The target is a YlxR domain-containing protein from Campylobacterota, and the sequence used may represent only one domain of it. The site considered here is largely helical, with a short stretch of strand alongside. The binder is an antibody Fv.

Target sequence: MKKNEPIRMCISCRTRKPQKSLIRLQHNNSTIVPFKGIGRSFYVCRECSLIEKKLRGLVKRFSLNDEAKEQLIQYLEGVR

Starting design: VH: EVQLVQSGAEVKKPGASVKVSCKASGYISQWFFTHWVRQAPGQGLEWMGRIFPFEGQTNYAQKFQGRVTMTRDTSISTAYMELSRLRSDDTAVYYCARANPGYWGQGTLVTVSS VL: QSVLTQPPSVSEAPRQRVTISCSGSSSFTTYWDVHWYQQLPGKAPKLLIYYDDGQRAGVSDRFSGSKSGTSASLAISGLQSEDEADYYCAATRGRPSDIVFGGGTKLTVL

Modelled complex:
């Protein structure tokens, strides 16, 4: 953990973890997509990605429409 | 507008294999699953499985486990479903579908007969 | 056999309202999302309703969905002859990776 590995915070539970242990995402034009290497990113821990209440919280926080919600849910399901 | 275009109808003998393609035209996110659903003549819809195009991960219905293989080629926005050891009760229209699924291909008739 | 039960057929007069039910076991329906499809003869299924009651853009507001307990319903008001089709419920268990289809319901407009 202290060996120059970046520590980042899960946006859902606010727990701090090594960056590599988190799912890295980007909010882009009213959608949430995987981080593309440019711009501001945020992180969700794998535990929170499994919790329906936390997923609904992300949908509300980013004001996702139904298509963007579906895309996020399928991405998180697929990468587990 | 998104369209899913499937390969043409096939006639196969029992014991053969068939591979159906499904090409997306227009934008569709690689983060949506591609599902395969079949419908025997006069019967209902039967889910066969899905593939996650981004990573290629698959999940198959238990009934088809061991006989179905789903693949994709993201460079040409195309998914594939291959069904092996065909038998007459595999005669059906095979659909690909994406998103909810809200985008459906036109269907591919596969006829298995002696 | 289907995990989701739909009546095999329903019928109703033009301009009336019909409902089509979709039910499952208490264990299956503990945490489920329901979608509804219309299939015209010889055509691919068309998504009408998603996530229980969400109406897809371009679908008439004559179609509506609801869900309560172990059962979900598709309602069609102002019935028209072009509504004659097969209707399928589909469910996911809170996750979209697997889909379960009901057996389908043939709607006849008399």
């Amino acid at each position: 953990m202290k060996k120059n590995e970046p520590i980042r915070m899960c946006i859902s539970c606010r727990t701090r973890k090594p960056q590599k242990s988190l799912i890295r995402l980007q909010h882009n034009n009213s959608t949430i997509v995987p981080f593309k290497g440019i711009g501001r990113s945020f992180y969700v821990c794998r535990e929170c990605s499994l919790i329906e209440k936390k997923l609904r919280g992300l949908v509300k926080r980013f004001s996702l429409n139904d298509e963007a919600k579906e895309q996020l849910i399928q991405y998180l399901e697929g990468v587990r | 507008e998104v369209q899913l275009v499937q390969s043409g109808a096939e006639v196969k003998k029992p014991g053969a294999s068939v591979k159906v393609s499904c090409k997306a035209s227009g934008y569709i996110s690689q983060w949506f699953f591609t599902h395969w659903v079949r419908q025997a003549p006069g019967q209902g819809l039967e889910w066969m499985g899905r593939i996650f195009p981004f990573e290629g991960q698959t999940n198959y219905a238990q009934k088809f486990q061991g006989r179905v293989t789903m693949t994709r080629d993201t460079s040409i926005s195309t998914a594939y479903m291959e069904l092996s050891r065909l038998r007459s009760d595999d005669t059906a229209v095979y659909y690909c579908a994406r998103a909810n699924p809200g985008y459906w291909g036109q269907g591919t008739l596969v006829t298995v007969s002696s | 056999q289907s995990v989701l039960t739909q009546p095999p057929s329903v019928s109703e007069a033009p301009r009336q309202r019909v409902t089509i039910s979709c039910s499952g076991s208490s264990s299956f329906t503990t945490y489920w999302d329901v979608h509804w499809y219309q299939q015209l003869p010889g055509k691919a299924p068309k998504l009408l309703i998603y996530y229980d009651d969400g109406q897809r853009a371009g679908v008439s507001d004559r179609f509506s969905g609801s869900k309560s307990g172990t059962s979900a319903s598709l309602a069609i008001s102002g019935l028209q002859s072009e509504d004659e089709a097969d209707y399928y419920c589909a469910a996911t268990r809170g996750r979209p990776s697997d889909i379960v289809f009901g057996g389908g319901t043939k709607l006849t407009v008399l």

Numbering is sequential along each chain and follows no antibody scheme. The site comprises target L50, E67, K69, E70, Q71, Q74, Y75, E77, G78 and V79 in helices, and I32, V33 and P34 in the strand. All structures and binding effects described here are computed rather than measured. Each step applies mutations to the best design so far, called the reference.

The first step introduces heavy-chain S29→L + Q57→F + A99→G and light-chain P96→G. The starting design cannot be placed reliably on the target, so the old residues have no assignable contacts. The predicted affinity of the variant far exceeds that of the start, and it becomes the reference. A defined pose emerges, although heavy-chain L29 and F57 make no lasting contact, heavy-chain G99 only grazes target E70 and Q74, and light-chain G96 grazes target E77. The glycines may let both CDR3 loops settle against the helix, but no single mutation can be credited.

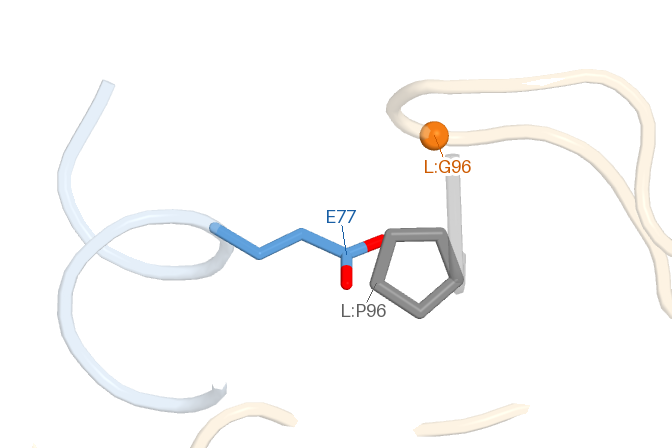
Light-chain P96→G beside target E77, with the old binder laid onto the new pose; close-ups show the old side chain in gray, the new in orange and target residues in blue. These views use one predicted model apiece and draw its polar contacts as dashes; the text counts only contacts that most of the models share.

The second step is heavy-chain F32→L + R50→H. In CDR-H1, F32 rests against target E70, Q71 and Q74, while R50 in CDR-H2 forms a salt bridge with target E77. The computed verdict is strongly detrimental, and the reference stands. No reliable pose remains. Leucine offers less surface than phenylalanine, and histidine is probably too short and too seldom charged to replace arginine.

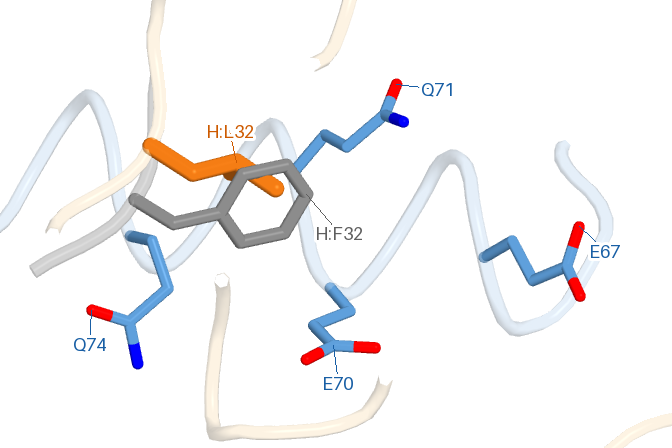
Heavy-chain F32→L with target E67, E70, Q71 and Q74.

The third step pairs heavy-chain W31→M with light-chain G94→R. The tryptophan lies against target P34, Q71 and Y75, whereas the glycine has no stable partner. On evaluation, the pair helps predicted binding and is carried forward. Heavy-chain M31 keeps the same packing and adds a backbone-to-backbone hydrogen bond with target Y75, while light-chain R94 brushes target L50 and E77. Flexible methionine may fit between strand and helix more easily than a rigid indole, although the arginine could also contribute.

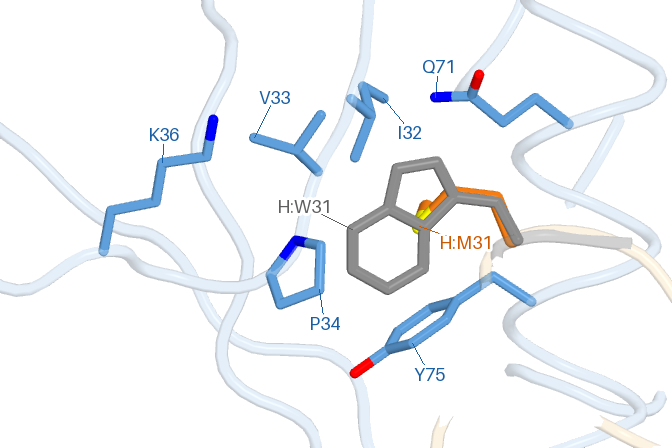
Heavy-chain W31→M with target I32, V33, P34, K36, Q71 and Y75.

The fourth step is heavy-chain F32→I + F33→Y + F52→R + R98→T. F32 covers target E70, Q71 and Q74, and F33 covers target E77 and G78 while its backbone hydrogen-bonds to Q74. F52 meets target Y75, G78 and V79, and R98 in CDR-H3 forms salt bridges with target E67 and E70. Modelled binding deteriorates sharply, and the variant, which has no dependable pose, is discarded. Removing aromatic packing and charge pairing together is a plausible cause.

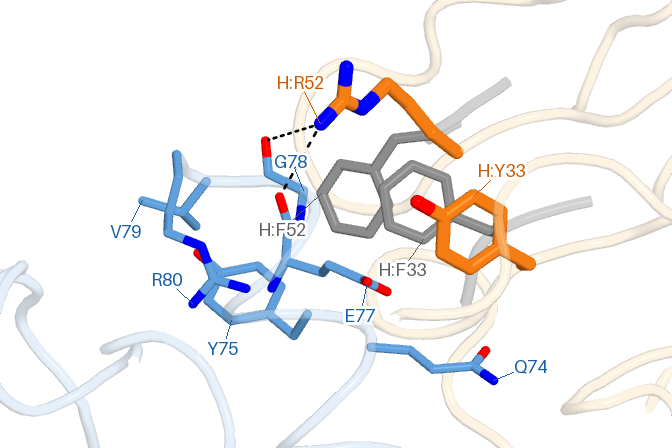
Heavy-chain F33→Y + F52→R with target Q74, Y75, E77, G78, V79 and R80.

The fifth step combines heavy-chain F52→W + F57→W with light-chain R94→T + R95→L. Heavy-chain F52 lies on target Y75, G78 and V79, and F57 skims G78. Light-chain R94 brushes target L50 and E77, and R95 rests on target R80. Predicted affinity trails that of the reference, which is retained. Both tryptophans pack against the helix, both new light-chain residues reach target L50, and light-chain D52 and D53 gain salt bridges to target K53 and R56. However, heavy-chain M31 and F54 leave target P34, and M31 loses its bond to target Y75. The added contacts apparently do not compensate.

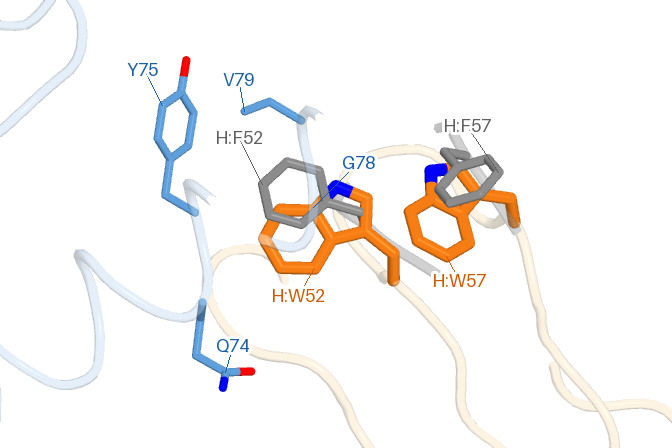
Heavy-chain F52→W + F57→W with target Q74, Y75, G78 and V79.

The sixth step pairs heavy-chain E55→N with light-chain G54→E. The old glutamate lightly touches target G78 and V79, and the glycine makes no lasting contact. The computed verdict is beneficial, making this variant the reference. Heavy-chain N55 hydrogen-bonds to the backbone of target G78, and heavy-chain F52 and F54 gain packing on target Q74 and V79, respectively. Light-chain E54 only grazes target K69. An amide can donate a hydrogen bond to the exposed carbonyls near a helix end, whereas a carboxylate cannot, which may explain the gain, though neither mutation is tested alone.

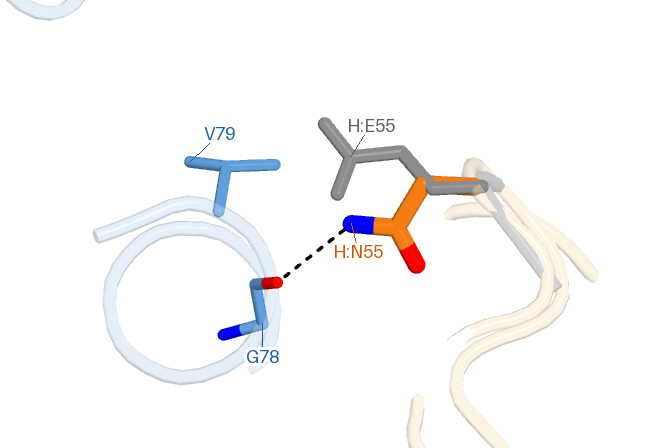
Heavy-chain E55→N with target G78 and V79.

The seventh step is heavy-chain F33→Y + R50→Q + F52→L + Y103→E. F33 and F52 together engage target Q74, Y75, E77 and G78, R50 pairs with target E77, and Y103 has no regular contact. These mutations greatly hurt predicted binding and are not kept. The antibody can no longer be placed with confidence, perhaps because glutamine cannot preserve the salt bridge and the rings around target G78 are altered at the same time.

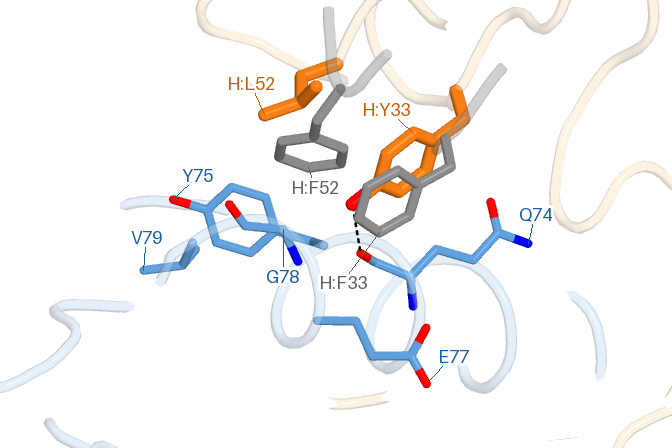
Heavy-chain F33→Y + F52→L with target Q74, Y75, E77, G78 and V79.

The eighth step introduces heavy-chain F32→A + F33→S + N100→S and light-chain R95→A. The phenylalanines span the target helix from E70 to G78, the asparagine skims target E70 and Q74, and the arginine skims target L50. Computed binding deteriorates greatly, leaving the reference in place. The antibody adopts a different pose, with heavy-chain S33 hydrogen-bonded to target E70 and heavy-chain A32 just reaching target I73 and E77. The rings may therefore set the antibody's position along the helix.

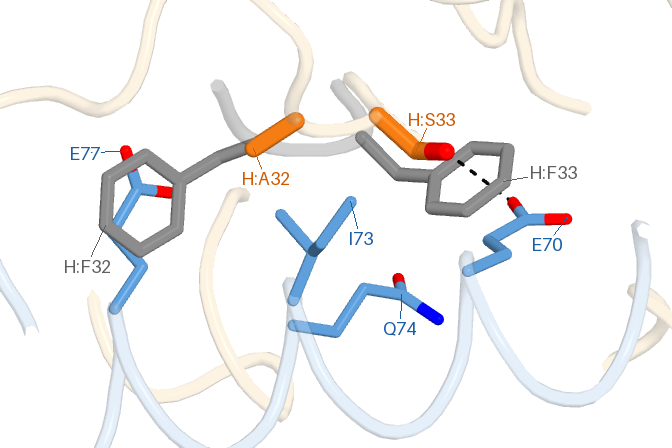
Heavy-chain F32→A + F33→S with target E70, I73, Q74 and E77, the old binder laid onto the new pose.

The ninth step is heavy-chain M31→A + F32→I + F52→L + Y103→S. The first three residues jointly cover target P34, E70, Q71, Q74, Y75 and G78, while the tyrosine has no stable partner. Expected affinity falls far below that of the reference, and the variant is dropped. No trustworthy pose is found, suggesting that the smaller aliphatic side chains cannot fill the same space.

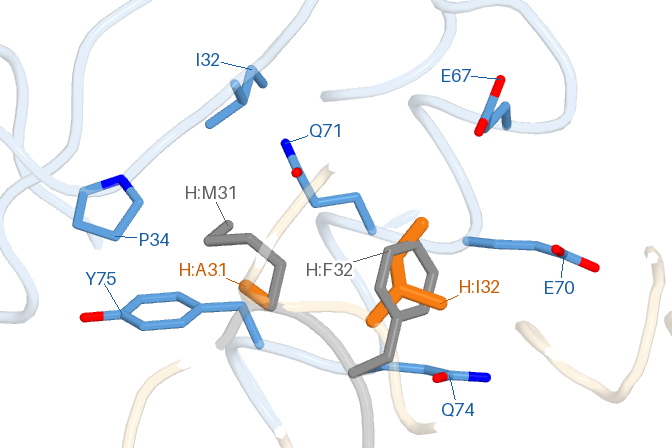
Heavy-chain M31→A + F32→I with target P34, E70, Q71, Q74, Y75 and their neighbours.

The tenth step is heavy-chain Y27→F + N55→G. Y27 grazes target E67, and N55 bonds to the backbone of target G78. The modelled verdict is strongly detrimental, so the reference stays. Heavy-chain F27 keeps its light contact, but G55 makes none and the pose shifts. Although some packing is gained elsewhere, heavy-chain M31 comes away from target P34 and Y75. The asparagine's hydrogen bond may thus help to position the wider interface.

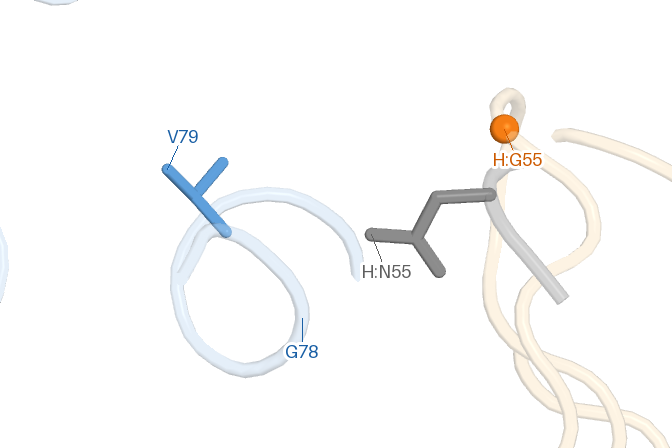
Heavy-chain N55→G with target G78 and V79.

The eleventh step is heavy-chain Y27→H + R98→K. Y27 just reaches target E67, and R98 bridges target E67 and E70. The pair severely hurts predicted binding and is set aside. Heavy-chain H27 now brushes target K36, and heavy-chain K98 holds neither glutamate. Positive charge alone seems insufficient, probably because arginine's longer reach and broad guanidinium group allow it to engage both carboxylates.

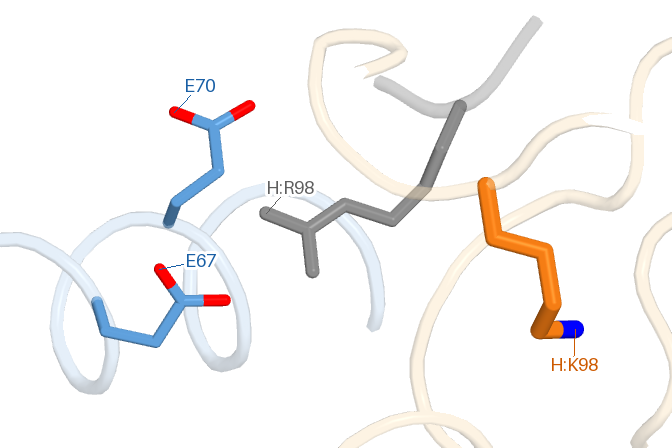
Heavy-chain R98→K with target E67 and E70.

The twelfth step is heavy-chain M31→H + N100→R. M31 sits among target P34, Q71 and Y75, and N100 skims target E70 and Q74. Modelled binding deteriorates sharply, and the reference is unchanged. Heavy-chain H31 hydrogen-bonds to target Q71 but no longer packs against P34 or Y75. Heavy-chain R100 gains a salt bridge to target E77, while heavy-chain R98 loses its bridge to target E70. The new polar contacts appear to be worth less than those given up.

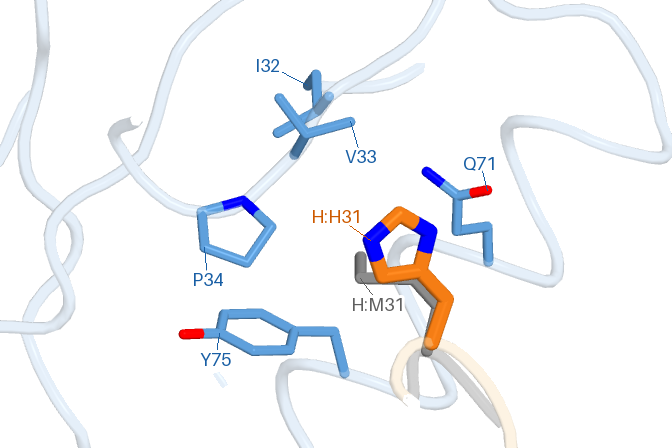
Heavy-chain M31→H with target I32, V33, P34, Q71 and Y75.

The thirteenth step, heavy-chain M31→T + R98→T, replaces the methionine on target P34, Q71 and Y75 and the arginine paired with target E67 and E70. Predicted affinity trails the reference by a wide margin, and neither mutation is kept. Like histidine, heavy-chain T31 bonds to and packs against target Q71 alone, while heavy-chain T98 makes no lasting contact. Lost nonpolar packing and lost salt bridges probably both contribute.

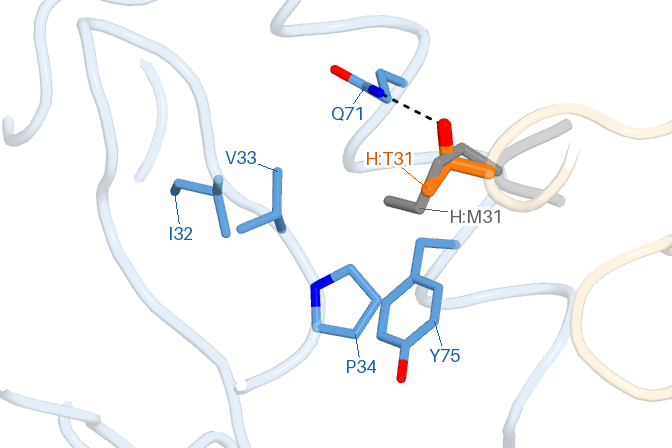
Heavy-chain M31→T with target I32, V33, P34, Q71 and Y75.

The fourteenth step pairs heavy-chain F52→Y with light-chain R95→I. The phenylalanine covers target Q74, Y75 and G78, and the arginine grazes target L50. The computed verdict is detrimental, and the reference holds. The tyrosine keeps the same partners and the isoleucine packs against target L50, so the contacts do not explain the decline.

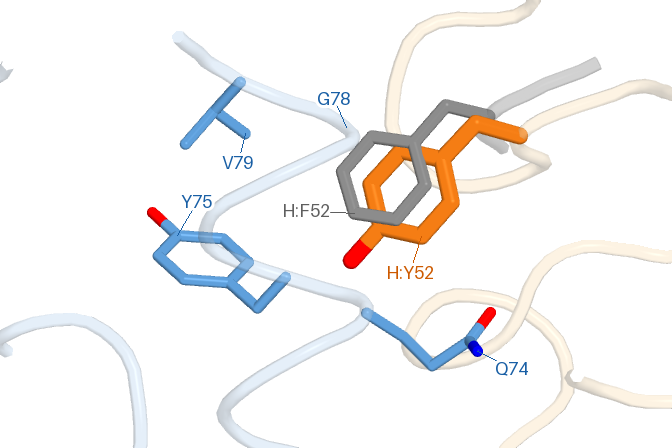
Heavy-chain F52→Y with target Q74, Y75, G78 and V79.

The fifteenth step is heavy-chain Y27→H + F32→W + F33→P + G99→T. The phenylalanines engage target E70, Q71, Q74, E77 and G78, while the tyrosine skims E67 and the glycine skims E70 and Q74. The combination greatly hurts predicted binding and is rejected. No reliable pose is obtained. Proline lacks an amide hydrogen and may break the backbone bond to target Q74, and tryptophan and threonine may crowd the helix.

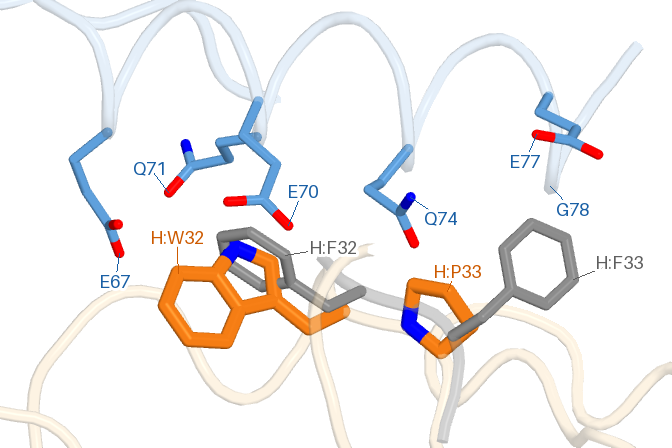
Heavy-chain F32→W + F33→P, laid onto the earlier design's pose, with target E67, E70, Q71, Q74, E77 and G78.

The sixteenth step is heavy-chain F32→Y + N55→S. F32 rests on target E70, Q71 and Q74, and N55 bonds to target G78. Computed binding deteriorates, and the reference remains. Heavy-chain Y32 preserves the packing and adds a hydrogen bond to target E67. However, heavy-chain S55 has no stable contact, F52 leaves target Q74, and F54 leaves target P34 and V79. Serine may be too short to secure CDR-H2, although the tyrosine could share responsibility.

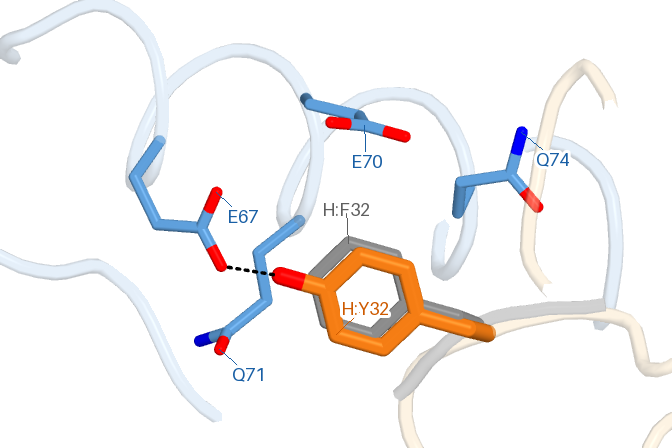
Heavy-chain F32→Y with target E67, E70, Q71 and Q74.

The seventeenth step is heavy-chain N55→K + G99→Q. N55 bonds to the backbone of target G78, and G99 grazes target E70 and Q74. Predicted affinity trails that of the reference, which is kept. Heavy-chain K55 lies against target V79 without the hydrogen bond. Heavy-chain Q99 packs against target Q74 and bonds to it through its own backbone, but heavy-chain R98 loses target E70. Again, the new contacts seem not to replace the specific bonds lost.

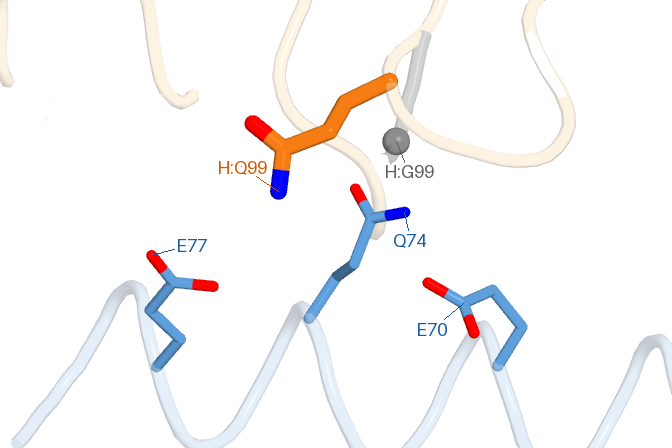
Heavy-chain G99→Q with target E70, Q74 and E77.

The best design overall is that of the sixth step, which has a confidently modelled interface and is predicted to bind far better than the start. It carries heavy-chain S29→L + W31→M + E55→N + Q57→F + A99→G and light-chain G54→E + G94→R + P96→G.

Final design: VH: EVQLVQSGAEVKKPGASVKVSCKASGYILQMFFTHWVRQAPGQGLEWMGRIFPFNGFTNYAQKFQGRVTMTRDTSISTAYMELSRLRSDDTAVYYCARGNPGYWGQGTLVTVSS VL: QSVLTQPPSVSEAPRQRVTISCSGSSSFTTYWDVHWYQQLPGKAPKLLIYYDDEQRAGVSDRFSGSKSGTSASLAISGLQSEDEADYYCAATRRRGSDIVFGGGTKLTVL

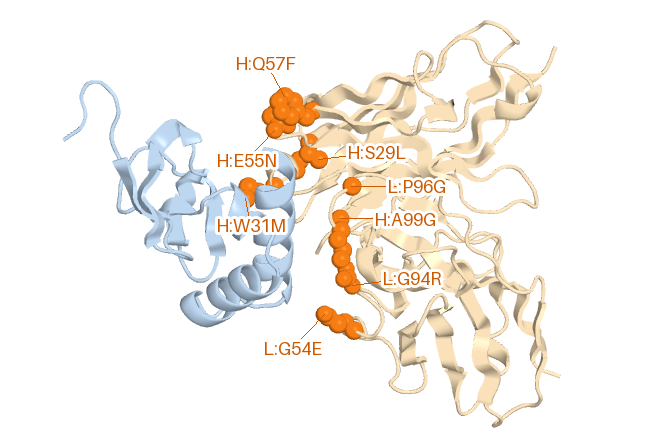
The whole final complex, with the target in pale blue, the binder in pale orange and side chains that differ from the start as orange spheres.

The predictions favor an interface carried by the heavy chain, although every step changes several residues and individual preferences remain inferences. Its core is nonpolar. Heavy-chain position 31 suits a long hydrophobic side chain, best represented here by methionine, that reaches target P34 and Y75. Heavy-chain F32, F33 and F52 cover the helix from target E70 to G78, and heavy-chain F54, never varied, meets target P34, Y75 and V79. Around this core, the predictions favor arginines at heavy-chain 50 for target E77 and at heavy-chain 98 for target E67 and E70, with asparagine at heavy-chain 55 for the backbone of target G78. Glycines at heavy-chain 99 and light-chain 96 may leave room for a close approach.

The changes to avoid on the heavy chain are small or polar residues at 31, replacements of F32, F33 or F52 even by other aromatics, loss of the amide at 55, and loss of either arginine, including to lysine at 98. Additional contacts elsewhere bring no predicted benefit when they come at the expense of these interactions.